# Mutational analysis of a minibinder against a tail-collar fiber protein

The target was the tail-collar fiber protein from Brevibacillus.

Target sequence: MAQITTLHARNSYAKALGGDGSFPRVVSLAFGDGGHDPSNVTKDKPIPATQTDLFRRVATLPVEGKSYPADGVVRFSVKLIRDKIPGNAFSEAAIVDDQGKALAIQTFGLKTISPNEEFYYDWEELI

Starting binder sequence: QRVRRMRGMSALLGARILRENGGDIAAARKAYLALRKKLYGDDDDDDEITEEDIDEMFRQYAKQ

In silico complex, binder last:
């Protein structure tokens, strides 16, 4: 799997630390089905460090859970069921701020959600 | 009803772990797993991510 912190996030964090902006607020998780290698669905594909969004976003879901499980860590959670994900499969995820912009992106091999499955996706940020 | 769970990791944390371990991917994986165990205990819920997935992720960080 691969992961980046977007330029938008890195620039926003720098401005917030410098007193010239605020930290972006995470409001949703986005999911897509474009993060896997089309010739081998069990493999992620390379993600450029300058990528601004998922390869193919298919769902944006409000954060359902937020917790601080340890010092310097925040966890954002959503529960996935088939009806929430068009195509019932995903291979990429992002945390999304209140401007609708991705802060971080992860790619992985294709995950398919079967009927009567509950798939919990947690995103943990450590500062 | 079957329950599956997957966790994403901060890229900034992953890059820091790699640098603190001198770019050694196996050492970075061990440090990451030790951090996860310290924060969350044994986490059987995260069987969607393998040790090979973690090593591949650190290999990608090493190229950036």
């Amino acid at each position: 799997m691969a992961q980046i912190t977007t330029l938008h996030a890195r620039n926003s964090y720098a401005k917030a630390l410098g007193g010239d902006g605020s930290f972006p607020r995470v409001v949703s998780l986005a999911f897509g089905d474009g993060g896997h290698d089309p010739s081998n669905v069990t493999k992620d594909k390379p993600i450029p460090a300058t990528q601004t969004d998922l390869f193919r976003r298919v769902a944006t879901l409000p954060v359902e859970g937020k917790s601080y499980p340890a010092d310097g860590v925040v966890r954002f959670s959503v529960k996935l069921i088939r009806d929430k994900i068009p195509g019932n499969a995903f291979s990429e995820a992002a945390i999304v701020d209140d401007q609708g912009k991705a802060l971080a992106i992860q790619t992985f091999g294709l995950k398919t959600i079967s009927p009567n499955e509950e798939f919990y996706y947690d995103w943990e940020e450590l500062i | 009803q079957r329950v599956r769970r997957m966790r994403g990791m901060s890229a900034l944390l992953g890059a820091r772990i790699l640098r603190e371990n001198g770019g050694d991917i196996a050492a970075a994986r061990k440090a990451y797993l030790a951090l996860r165990k310290k924060l969350y205990g044994d986490d059987d819920d995260d069987d969607e991510i393998t040790e090979e997935d973690i090593d591949e992720m650190f290999r990608q960080y090493a190229k950036q």

All structures and effects described here were predicted by a model, and none was tested by experiment.

(1) The binder mutation E48M was disfavored by the calculation relative to the starting design, which remained the reference. From its loop, E48 had formed a salt bridge and a backbone hydrogen bond with target K111 and rested against target F119. Methionine cannot pair with lysine's charge, which may have contributed, but the variant could not be placed reliably on the target.

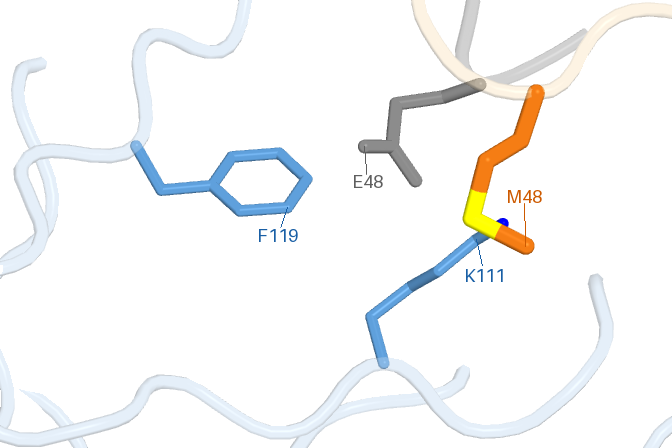
E48M beside target K111 and F119, with the old side chain in gray, the new one in orange and target residues in blue. Dashes in these pictures mark polar contacts in a single prediction; some don't hold up in repeat predictions, and the text doesn't count them.

(2) R4L with A15L scored far above the starting design and became the reference. In the binder's strand, R4 had formed a salt bridge with target E117 and backbone hydrogen bonds with target E118 and Y120. L4 instead paired with target Y120 and D122, sliding the strand register by two residues, and packed among target F90, K111, F119 and Y121. This largely aromatic patch plausibly suited leucine better than a charged side chain. Position 15 made no lasting target contact before or after, although its contribution could not be separated.

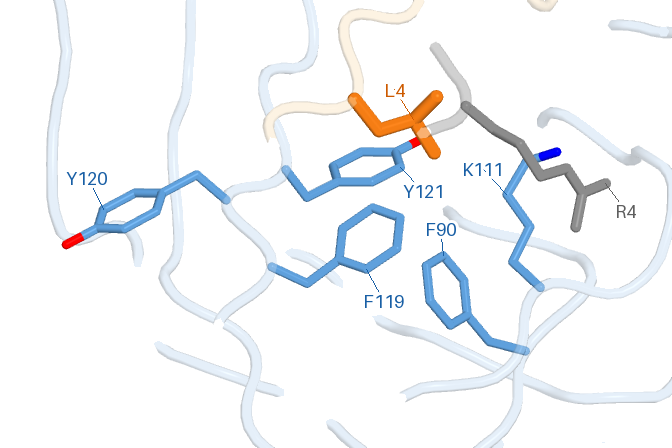
R4L among target F90, K111, F119, Y120 and Y121.

(3) With R2H and Y32T, predicted affinity was far lower. Histidine at strand position 2 still lay against target F119 but lost the salt bridge to target E117 and the backbone pairing with target E118. In the second helix, T32 gave up tyrosine's marginal contact with target L126, and binder Y40 disengaged from target E124 and L126. Either mutation could have been responsible.

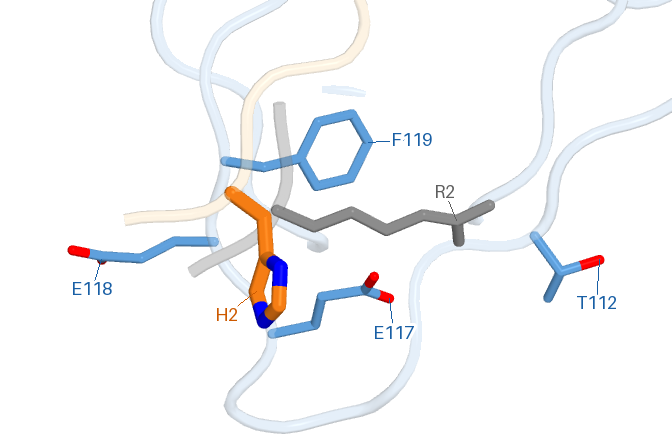
R2H near target T112, E117, E118 and F119.

(4) Q1R and L4R together made the design far less likely to bind, by the model. R1 gained a salt bridge to target E118, while R4 recovered its bridge to target E117, left target F90 and Y121, and returned to the original register. The result suggested that the leucine packing and its accompanying register were worth more than these charge pairs.

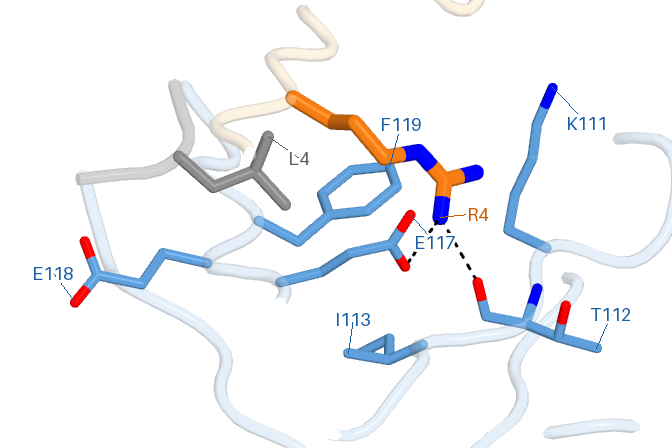
L4R with target K111, T112, I113, E117, E118 and F119.

(5) The pair R2A and D53A was expected to reduce affinity. Like histidine, A2 kept the contact with target F119 but lost the bonds to target E117 and E118. In the third helix, A53 removed a negative charge near target D44, yet only grazed target M1, against which aspartate had packed. Any relief of repulsion apparently failed to offset the losses.

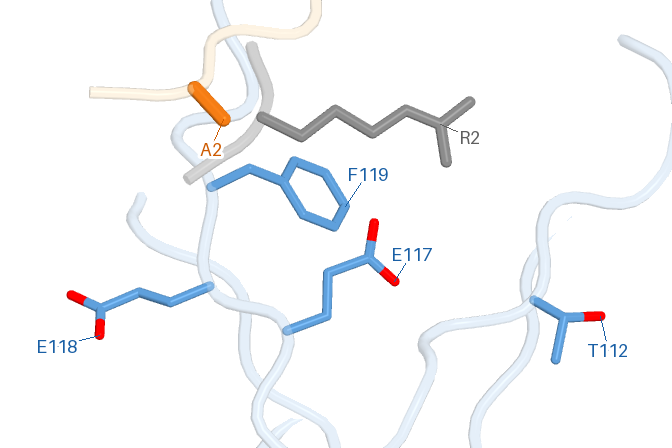
R2A near target T112, E117, E118 and F119.

(6) R2K combined with R5Q was strongly disfavored by the calculation. Lysine preserved the salt bridge to target E117 and the backbone pairing, whereas the neutral Q5 lost the strand's salt bridges to target D122 and E124. That was the most visible change, but the paired mutations could not establish it as the cause.

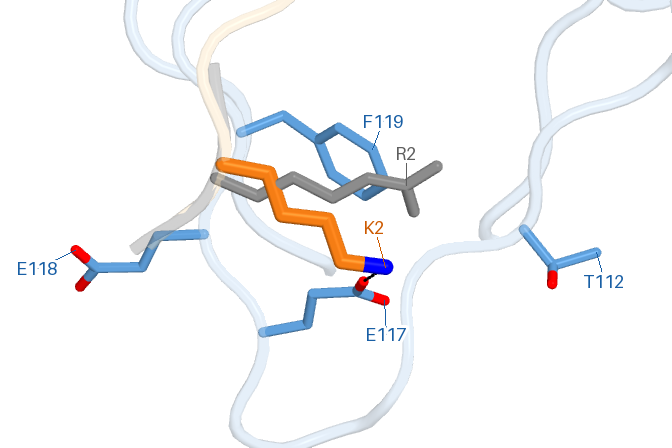
R2K near target T112, E117, E118 and F119.

(7) G8H with L13P scored below the reference. G8 had offered only backbone hydrogen bonds to target E124 and L126. Histidine kept these, packed among target Q3, T5, A104, Q106, W123 and E125, and hydrogen-bonded to target E125 and the backbone of target I4. P13 still touched target L126 and I127, but proline lacks an amide hydrogen and may have strained the first helix, masking any benefit at position 8.

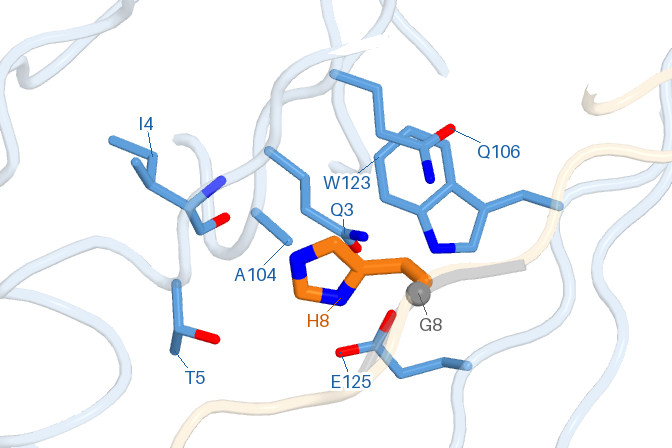
G8H among target Q3, I4, T5, A104, Q106, W123 and E125.

(8) M57N, in the third helix, lowered predicted affinity. Methionine had packed against target Q3, and asparagine instead hydrogen-bonded to that residue's backbone. Packing was also lost elsewhere, including that of binder L39 with target L126 and binder Y40 with target E124. A polar amide, which must shed water to form its bond, seemed a poor substitute for nonpolar contact here.

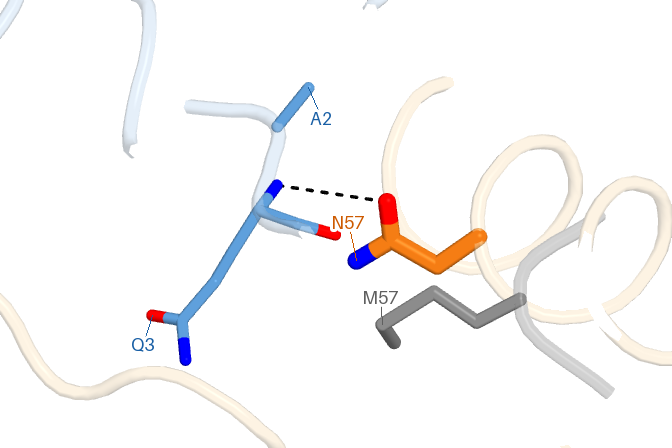
M57N beside target A2 and Q3.

(9) Q1L and R5N were together expected to reduce affinity greatly. In the reference, Q1 lay against target Y120, and R5 formed salt bridges with target D122 and E124. The model found no dependable arrangement for the variant complex, so contacts could not explain the result or assign it to either mutation.

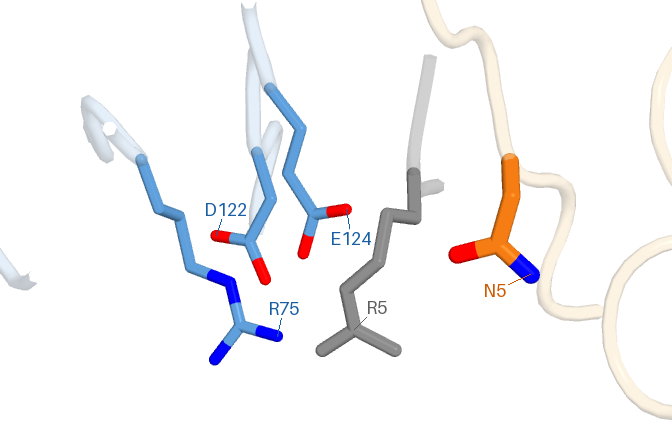
R5N near target R75, D122 and E124.

(10) G8H with L12I was favored by the calculation, and both mutations entered the reference. H8 again filled the site lined by target Q3, T5, A104, Q106, W123 and E125, with the same hydrogen bonds as in round 7. In the first helix, I12 kept leucine's contact with target Y13 and exchanged target F23 for I127. The contrast with round 7 pointed to proline as the likely liability there.

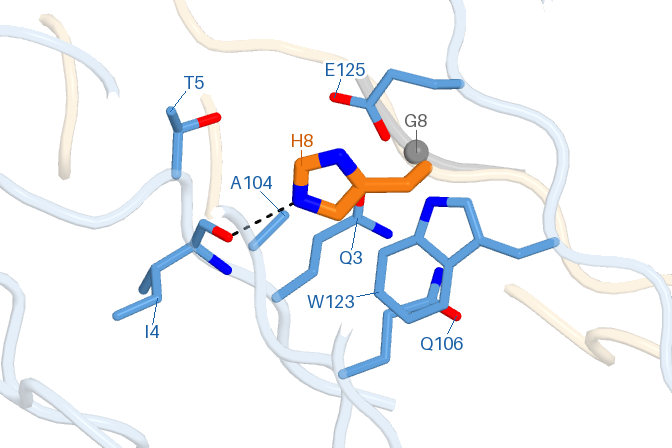
G8H surrounded by target Q3, I4, T5, A104, Q106, W123 and E125.

(11) The variant carrying L4R and H8R scored far below the new reference. As in round 4, R4 paired with target E118 and Y120 in the original register. R8 accordingly paired with target D122 and E124 and touched target M1 and Q106, abandoning most of the histidine's site. Arginine at position 4 thus appeared to displace side chains well along the strand.

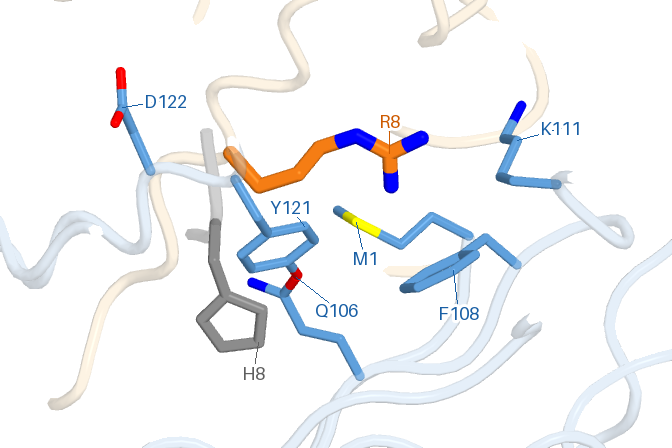
H8R with target M1, Q106, F108, K111, Y121 and D122.

(12) After the single reversion H8G, predicted affinity was far lower. The backbone bonds to target E124 and L126 survived, but all of the ring's packing and hydrogen bonding disappeared. Because I12 was retained, this round isolated the histidine side chain and supported it as the main source of the gain in round 10.

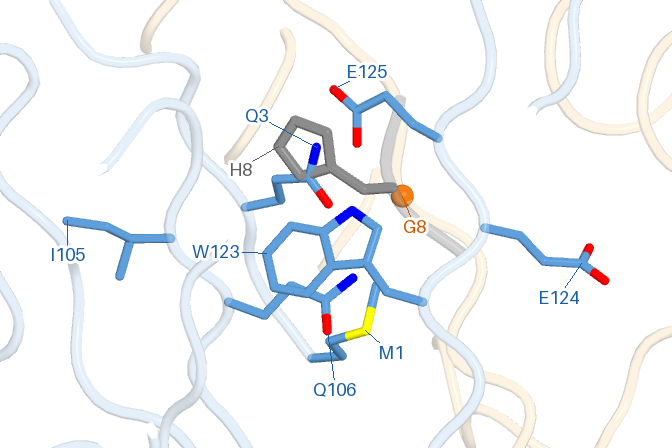
H8G with target M1, Q3, I105, Q106, W123, E124 and E125.

(13) H8R alone left the design less likely to bind, by the model. With L4 present the register held, and arginine occupied much the same site as histidine, hydrogen-bonding to target Q3 and T5 and forming a salt bridge with target E125. It lost the bond to the backbone of target I4, however, and the compact ring probably fitted better than a long, flexible chain. The larger penalty in round 11 further implicated L4R.

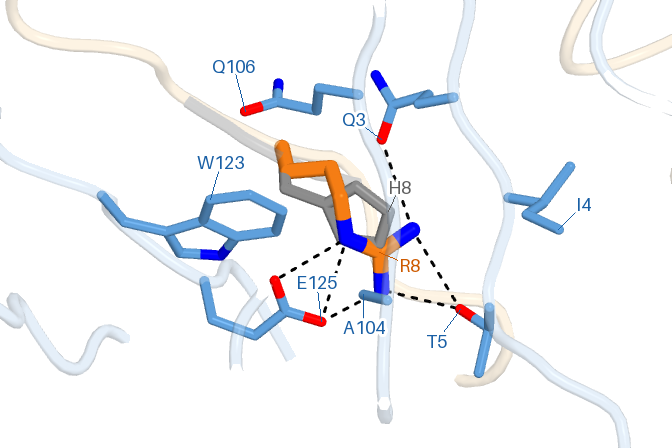
H8R among target Q3, I4, T5, A104, Q106, W123 and E125.

(14) R5P scored about level with the reference and was not adopted. Proline only brushed target D122, losing the salt bridges to target D122 and E124, but it also removed a positive charge near target R75. These effects may have cancelled, or proline's rigidity may have compensated. The bridges were evidently dispensable here, so their loss alone was an insufficient explanation for rounds 6 and 9.

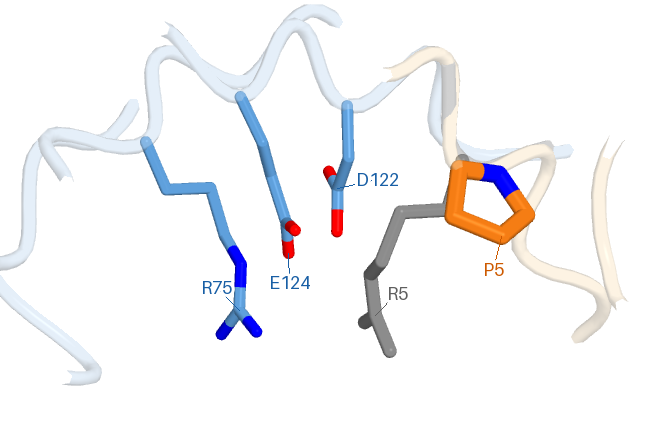
R5P near target R75, D122 and E124.

(15) L15Y left predicted affinity essentially unchanged, and leucine was retained. From the first helix, L15 scarcely reached target R10, whereas tyrosine packed against it and formed a hydrogen bond. The added bond may have done little more than replace interactions with water.

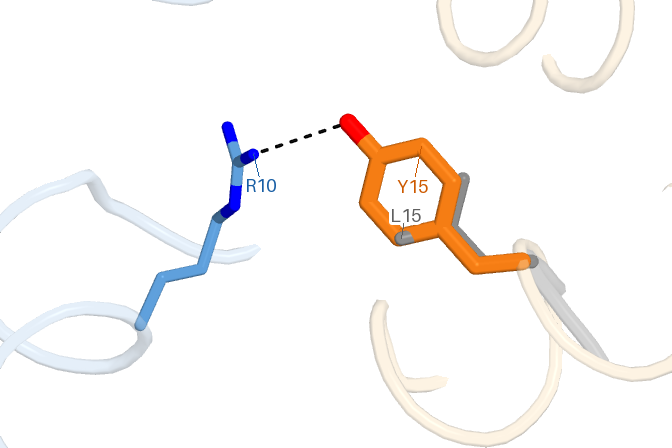
L15Y beside target R10.

(16) Q60I with Y61T, both in the third helix, was disfavored by the calculation. Q60 had lightly touched target Q3, I4 and I47, and I60 made similarly faint contact with target Q3 and A49. T61 lost tyrosine's slight contact with target T5. These small differences did not explain the outcome well, though adjacent β-branched residues may have destabilized the helix.

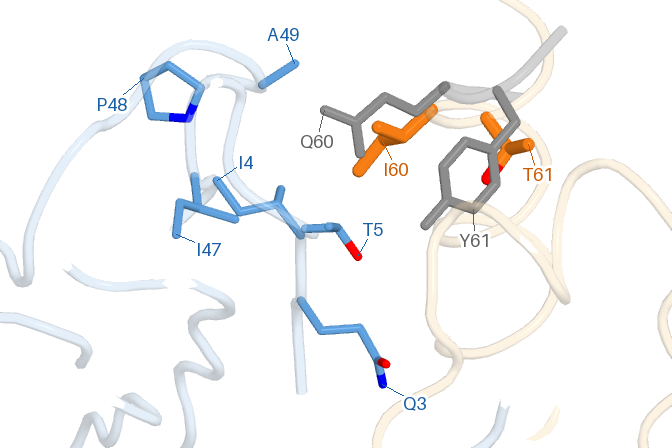
Q60I and Y61T near target Q3, I4, T5, I47, P48 and A49.

(17) L13F was expected to reduce affinity sharply. Both side chains lay against target L126 and I127, and the only contact lost was between binder S10 and target I127. That hardly accounted for so large an effect, but the bulkier, rigid ring may have fitted poorly between the first helix and the target's C-terminus.

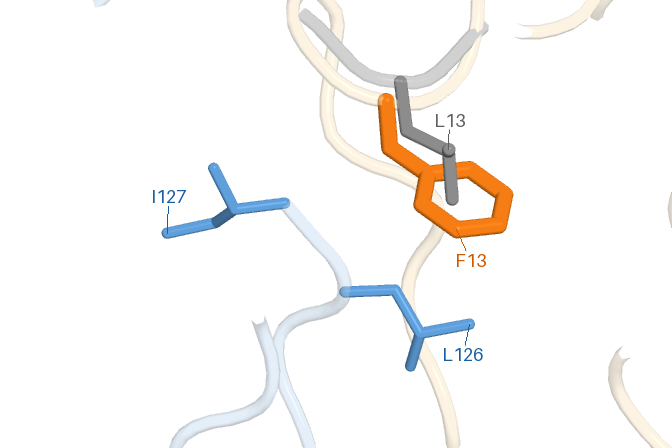
L13F against target L126 and I127.

(18) D53L scored below the reference. Leucine removed the like charge near target D44 and spread its packing over target M1, A2 and Q3, but could not reproduce aspartate's hydrogen bond to the backbone of target M1. Consistent with round 5, a polar contact at the target's N-terminus seemed to matter more than the nearby repulsion.

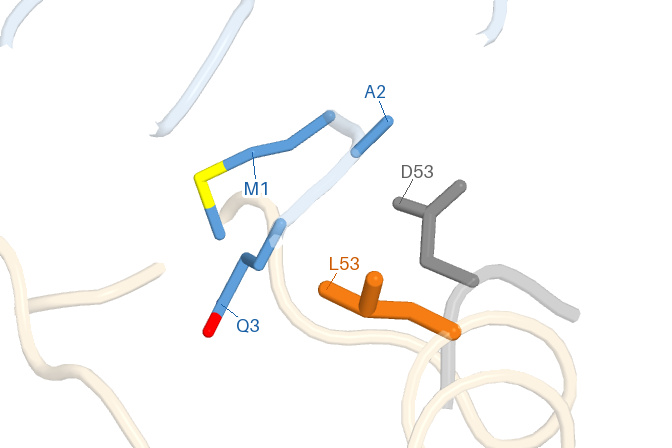
D53L beside target M1, A2 and Q3.

(19) M57V was expected to enhance affinity and was carried forward. Valine preserved the packing against target Q3 that asparagine had lost. Binder Q60 gained packing against target A49, the backbone hydrogen bond of binder R7 moved from target Q106 to Q3, and binder H8 lost contact with target Q106. A shorter nonpolar side chain may have let the third helix settle more closely.

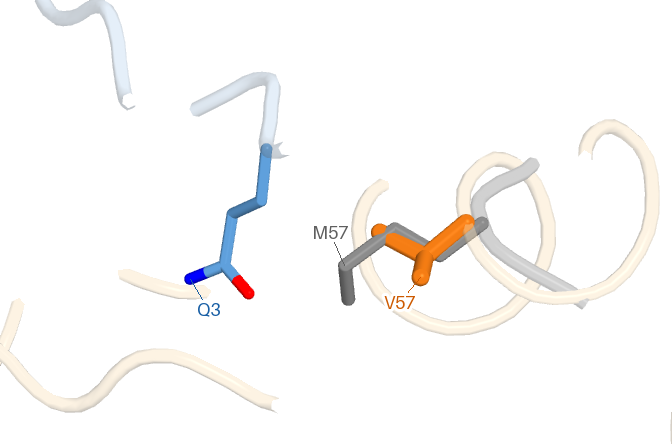
M57V beside target Q3.

The best design was that of round 19, which carried R4L, G8H, L12I, A15L and M57V. Its predicted affinity was far higher than that of the starting design, and its interface was modelled with confidence.

Final binder sequence: QRVLRMRHMSAILGLRILRENGGDIAAARKAYLALRKKLYGDDDDDDEITEEDIDEVFRQYAKQ

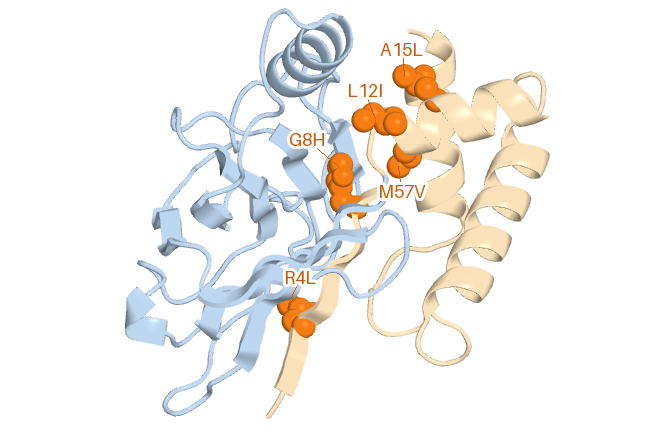
The final complex, with the target in pale blue, the binder in pale orange and side chains that differ from the start as orange spheres.

Overall, the predictions favored a binder strand paired with the target backbone at Y120, D122, E124 and L126. That register went with leucine at binder position 4, against target K111, F119 and Y121. The best-isolated preference was for histidine at position 8, whose compact polar ring packed among target Q3, A104 and W123 and hydrogen-bonded to target I4 and E125. Around the strand, the model favored leucine at position 13 against target L126 and I127, a small nonpolar residue at 57 against target Q3, glutamate at 48 for target K111, and aspartate at 53 for target M1. Arginine at position 2, facing target E117, was supported only by paired mutations, while positions 5 and 15 tolerated proline and tyrosine, respectively.

The calculations argued against arginine at binder position 4, glycine or arginine at 8, phenylalanine and probably proline at 13, asparagine at 57, and nonpolar replacements for the acids at 48 and 53. On this target, they appeared to reward strand register and side-chain fit more consistently than additional salt bridges or hydrogen bonds.